Q: Which surface of N-alpha-acetyltransferase 40 from Digenea does this 69-residue minibinder cover?

Target: MVRKSEKGGLLAFRKAKAKELVDLANVVSDPLANALNSSDALSTTPSNFTLDLQCSRPQFLPEELLNDLFSILQKNMQSSWGWDEDKKRAETFSPKAWLLLCRIGVAQDSPKQMAGFVSFRFEREGQYAVLYCYDIQLREEFRGLSIGRYLMDVLSMVARTHRMERLLLTVFKANKRALKFFHTLGFKTDESDPSQFKDNPPVDYQILSKIL

Starting binder: DDDVDFDAIAGAGGNYVVFEDKNGNKVAILFDDDAVYILTDNKEVEEEARRFLFEDDDERRRRRRRRRR

Predicted structure:
Amino acid sequence: MVRKSEKGGLLAFRKAKAKELVDLANVVSDPLANALNSSDALSTTPSNFTLDLQCSRPQFLPEELLNDLFSILQKNMQSSWGWDEDKKRAETFSPKAWLLLCRIGVAQDSPKQMAGFVSFRFEREGQYAVLYCYDIQLREEFRGLSIGRYLMDVLSMVARTHRMERLLLTVFKANKRALKFFHTLGFKTDESDPSQFKDNPPVDYQILSKIL
Amino acid sequence: DDDVDFDAIAGAGGNYVVFEDKNGNKVAILFDDDAVYILTDNKEVEEEARRFLFEDDDERRRRRRRRRR
């Protein structure tokens, strides 16, 4: 039995409850299905096409599907500074990750195509339970159709359903289009961003968060 | 921090939590205004709970770069 100061007790309490929420979220079988069953408050899809969503752990998907998803990510990001294919693949398809797949149908009765995917995790960030968006990637031909906004709204719904307190993500400072996109969605510089600490060296990324 | 050796086994809903390690050893952590009580009969789980509760989270800054496309 261990006793600590009252000040340390509050932080310890917050950390313990955040971990509890994260651990419970990570044992659910389908976080998307849970969210859809408990909420009517999802953003409307654009009317010109249909979107089908599927959420799964990477280990339950066929290897050829994972290769297709990774080809989208690689095409979008392989020219980025510091690209390391093996490291990125291991991170994106980690057993700790969830993959949210988005397929699009443009014409009635046409086969749906993979439009893109999200790789996310439920994690504890200090005293907060968070949904961390590791990747949101769309095929080039499906950009500009508000699909990215729709996917981020789905992540917000999933996060709220599982009592996550924030969405977090990291974005390259050079990616001005992504920065503007996330700011439009209500993301702001997170308190964990390196710029919030005087002694940190300059970095080429920002950490953004949206409070739920 | 995400690599601590125990996981929550139920939602408690109050001022306590219950965690269990991979070997089935349980710890209950009770919070009141004046104290934190770590209740277990396993010394290793007690020590891991103490580190989790009271050690600094400096490692959270290991997040990788992410961007939307």

A: Its sheet and first helix lie against the target's helix around A12 to D23, while its arginine-rich tail reaches toward target Y134 and T170. All structures and binding changes here are computed predictions, not measurements.

Q: Binder E46 grazes target M1, F52 packs against target K15, A16, K19 and R124, and R69 hydrogen-bonds to target I136 and L138. Is E46W/F52Y/R69S harmful or helpful?

A: Neither, the prediction suggests, so the start remains the running best. In a shifted pose, W46 meets target K4, Y52 hydrogen-bonds to target R124, and S69 to target T170. Gains may offset losses.

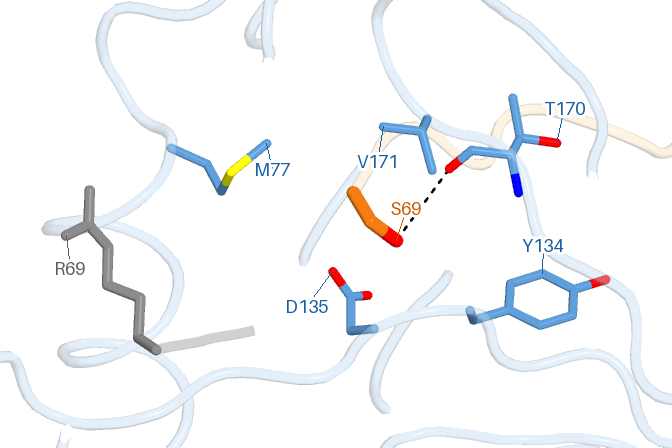
R69S near target Y134 and T170, with the old side chain gray, the new orange and target residues blue. Dashes in these pictures mark polar contacts in a single prediction; the discussion ignores those that don't recur across predictions.

Q: Binder D7 pairs with target K19, A8 and V17 flank target E20, and R65 contacts target F172, D204 and Y205. Evaluate D7T/A8S/V17L/R65L: better binder, worse, or equivalent?

A: A far worse binder, as modelled, with no reliable pose. Removing the salt bridges of D7 and R65 may contribute, but no mutation is isolated.

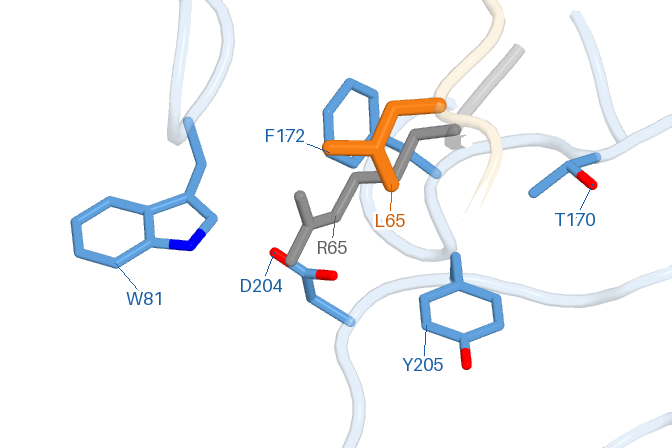
R65L near target F172, D204 and Y205.

Q: Binder V4, D34, E55 and R68 sit by target K19, E6, K15 and F182, respectively. Does V4A/D34Y/E55N/R68K reduce affinity?

A: No, predicted affinity stays about level, and the start stands. Y34 removes a like-charge pairing and K68 finds target M77, but A4 and N55 barely reach their partners, perhaps cancelling any benefit.

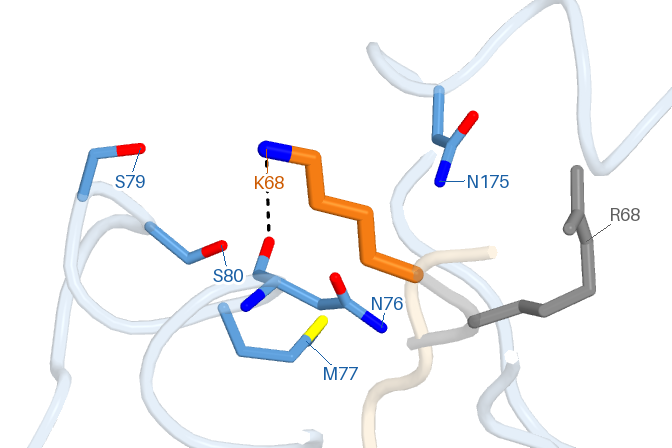
R68K near target N76, M77 and S80.

Q: Binder F54 touches target A12, R63 has no steady partner, and R68 and R69 contact target F182 and I136, respectively. Is binding preserved in F54Y/R63K/R68L/R69Y?

A: Yes, essentially preserved in the prediction, though not carried forward. Y54 keeps target A12 and K63 stays free. L68 settles against target D135 and L169, and Y69 against target M77, K88 and F172, suggesting the tail has comparable alternative positions.

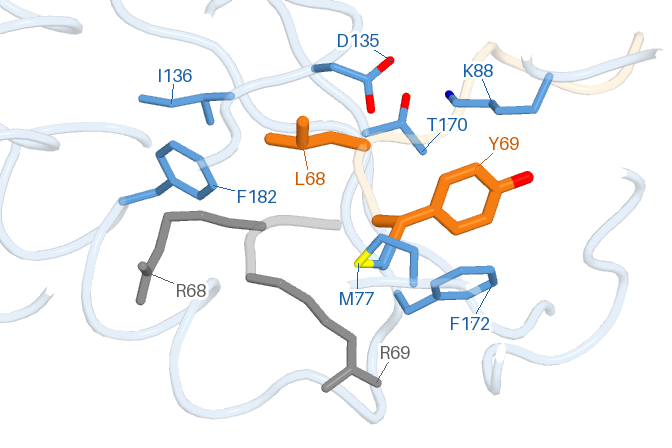
R68L/R69Y near target M77, D135 and F172.

Q: Binder A8 touches target E20 and D23, V17 and F52 share target A16, and R50 has no steady contact. How would you describe the impact of A8F/V17F/R50F/F52M?

A: Positive, the prediction says, making this the running best. The pose shifts: F8 adds target L24, F17 adds target F13, and F50 lies against target R3, while M52 makes only glancing contact. The larger rings plausibly cover more nonpolar surface, though none can be credited alone.

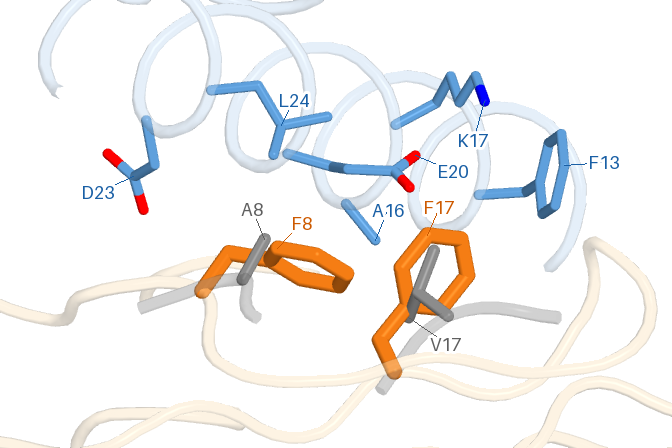
A8F/V17F near target F13, E20 and L24.

Q: Binder D7 now sits near target D23, D41 brushes target M1, and F50 touches target R3. Tell me what D7G/D41Q/F50Y does to affinity.

A: It lowers predicted affinity sharply, leaving no dependable pose. Glycine might loosen the binder's first strand.

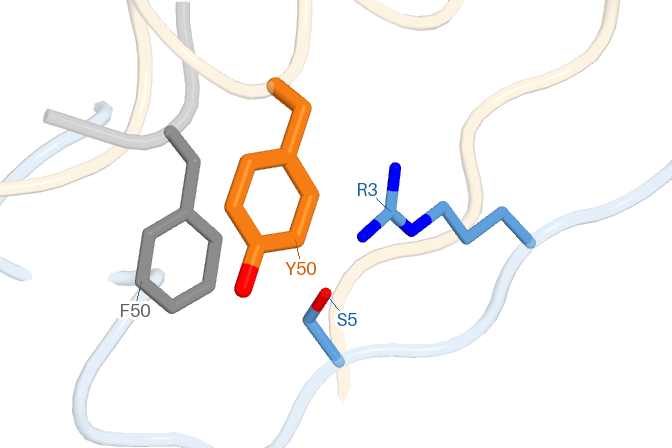
F50Y near target R3 and S5.

Q: The backbones of binder F6 and E55 hydrogen-bond to target K19 and K15, and N42 grazes target M1. Is F6Y/N42R/E55S harmful or helpful?

A: Very harmful, by prediction. The binder cannot be placed with confidence, and the old contacts don't explain why.

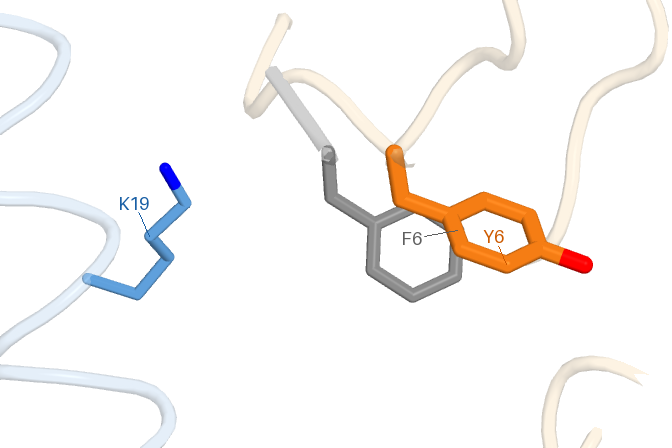
F6Y beside target K19, laid onto the earlier pose.

Q: Binder D7 and R60 face like charges, target D23 and R124, while R65 skims target Y134. Evaluate D7V/R60Q/R65Q: better, worse, or equivalent?

A: A better binder, as computed, and the new running best. V7 packs against target D23, Q60 hydrogen-bonds to the backbone of target R124 and G126, and Q65 has no steady partner. Relief of charge repulsion is a likely reason.

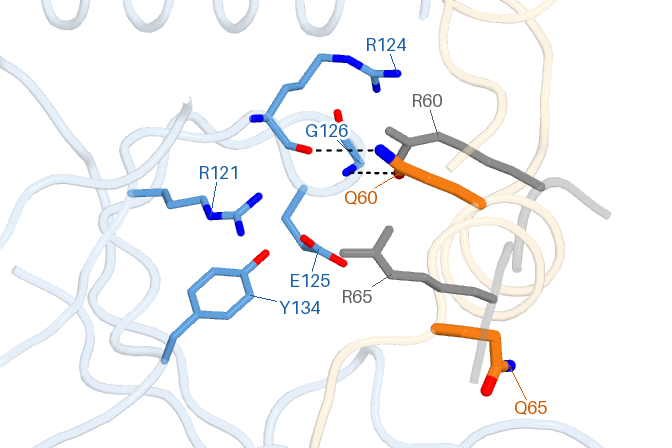
R60Q/R65Q near target R124, G126 and Y134.

Q: Binder D5 is free, D34 brushes target S5 and E6, and E47 pairs with target R3. Does D5S/D34T/E47D reduce affinity?

A: Yes, it reduces predicted affinity. S5 and T34 contact little, and D47 keeps the salt bridge. However, binder E46 loses its own bridge to target R3 and Q60 loses its hydrogen bonds, so the cost may be indirect.

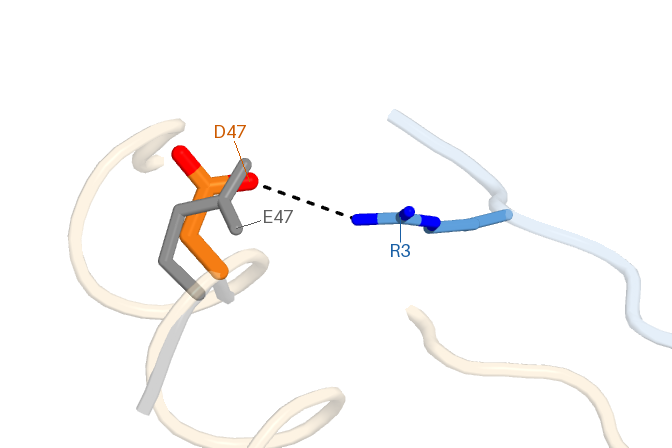
E47D beside target R3.

Q: Binder F19 rests on target K19, F54 on target S5 and A12, and D57 grazes target K15. Is binding preserved in F19I/F54Y/D57L?

A: No, modelled binding is greatly reduced, with no trustworthy pose. F54Y appears in an earlier neutral design, which tentatively points toward F19I or D57L.

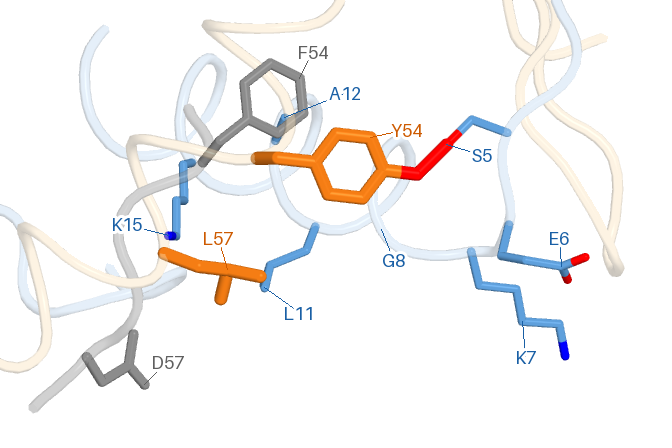
F54Y/D57L near target S5, A12 and K15.

Q: Binder T40 pairs backbones with target M1, D57 makes only light contact, and R61 touches target P194 and I207 and hydrogen-bonds to target Y205. How would you describe the impact of T40D/D57W/R61Y?

A: Strongly negative in the prediction, and no clear pose emerges. Bulky rings may fit the binder's second helix poorly, or aspartate may disturb the strand pairing.

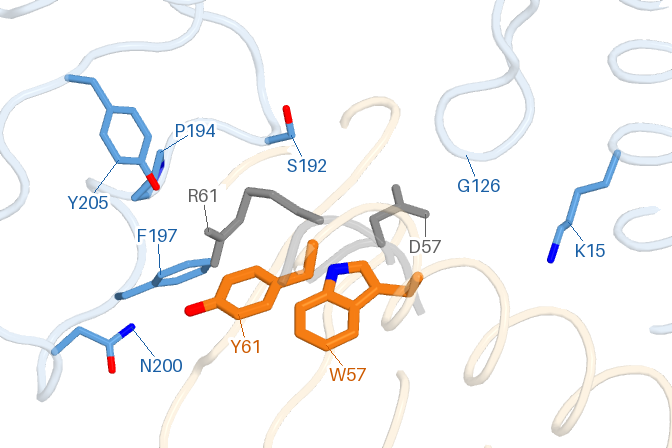
D57W/R61Y near target P194, F197 and Y205.

Q: Binder D5 is free, I38 pairs backbones with target R3, Q60 bonds to target R124 and G126, and R66 forms salt bridges with target E123 and E125. Tell me what D5N/I38V/Q60S/R66V does to affinity.

A: It lowers expected affinity. N5 stays free and V38 keeps the pairing, but the pose shifts, S60 loses contact, and V66 moves to target I136 and F182. That packing probably cannot replace the lost polar bonds.

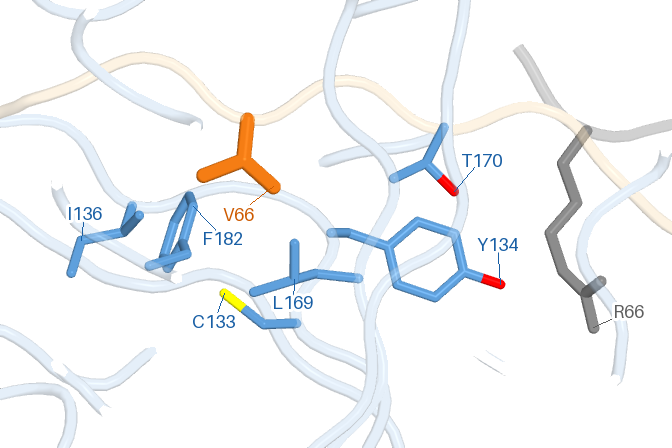
R66V near target Y134, I136 and F182.

Q: Binder I38 and F50 contact target R3, L39 touches target V2, and Q60 holds the backbone of target R124 and G126. Is I38S/L39V/F50K/Q60Y harmful or helpful?

A: Predicted to be very harmful, with no settled pose. Lysine could repel target R3, and serine could weaken the binder's strand, but the causes are not separable.

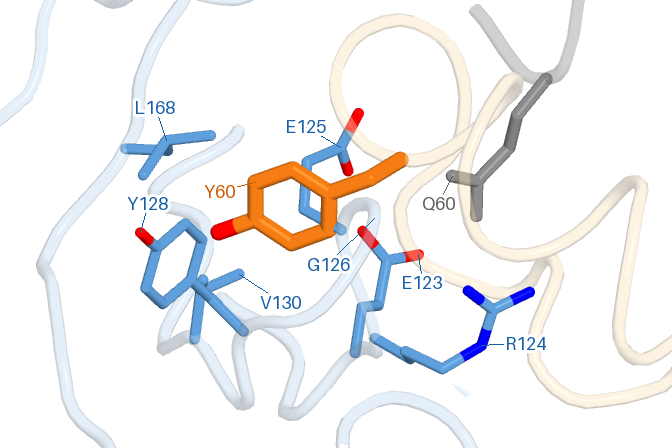
Q60Y near target R124 and G126, laid onto the earlier pose.

Q: Binder D5 is free, F6 bonds to target K19, E47 pairs with target R3, and R68 touches target T170 and Y205. Evaluate D5G/F6A/E47G/R68V: better, worse, or equivalent?

A: A worse binder, as modelled. A6 keeps its backbone bond and V68 adds target F172, but G47 loses the salt bridge, and binder V7 and F8 lose packing on the target helix. The glycines may add unhelpful flexibility.

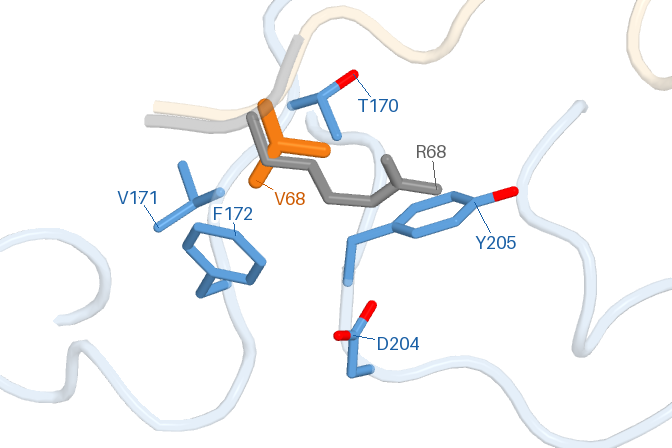
R68V near target T170, F172 and Y205.

Q: Binder G11 has no steady partner, while A35, L39 and N42 sit by target K4, V2 and M1, respectively. Does G11R/A35S/L39I/N42S reduce affinity?

A: No, it raises predicted affinity and becomes the running best. R11 forms a salt bridge with target E20, I39 keeps target V2, and both serines touch only lightly. The new charge pair is a plausible cause, though not isolated, and the gain comes despite binder E47 losing its bridge to target R3.

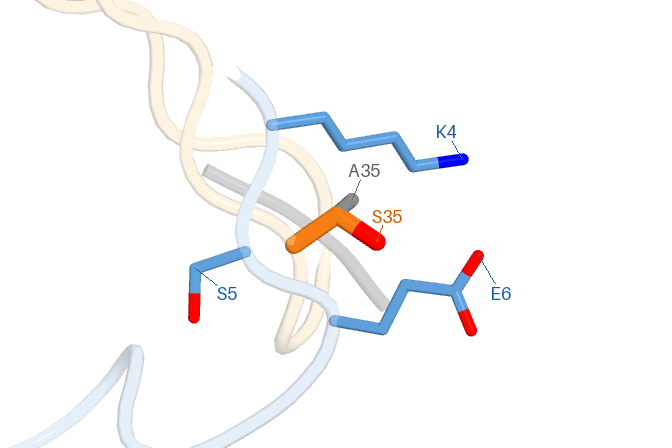
A35S near target K4, S5 and E6.

Q: Which design is best overall?

A: The one carrying A8F/V17F/R50F/F52M, D7V/R60Q/R65Q and G11R/A35S/L39I/N42S. It is predicted to bind far better than the start, with a confidently modelled interface.

Final binder: DDDVDFVFIARAGGNYFVFEDKNGNKVAILFDDDSVYIITDSKEVEEEAFRMLFEDDDEQRRRRQRRRR

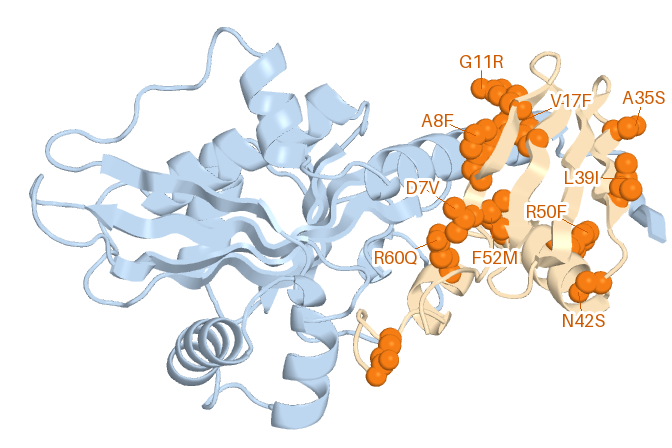
The final complex, with the target pale blue, the binder pale orange and side chains that differ from the start as orange spheres.

Q: What does this target want from a binder?

A: Along the target's F13 to L24 helix face, the predictions favor aromatic rings at binder positions 8 and 17, valine at 7 and a positive charge at 11, with binder F19 and F31 retained. They also favor a hydrophobic strand around binder 36 to 40, pairing with target M1 to S5, and binder E46 and F50 against target R3.

Further along, they favor glutamine at binder 60 for the backbone of target R124, arginine at 61 for target Y205, and arginine at 66 for target E123 and E125. Since the mutations come in groups, the cautions are tentative: avoid like charges facing target D23, R3 or R124, glycine at binder 7 or 47, and large hydrophobic replacements at binder 57, 60 or 61.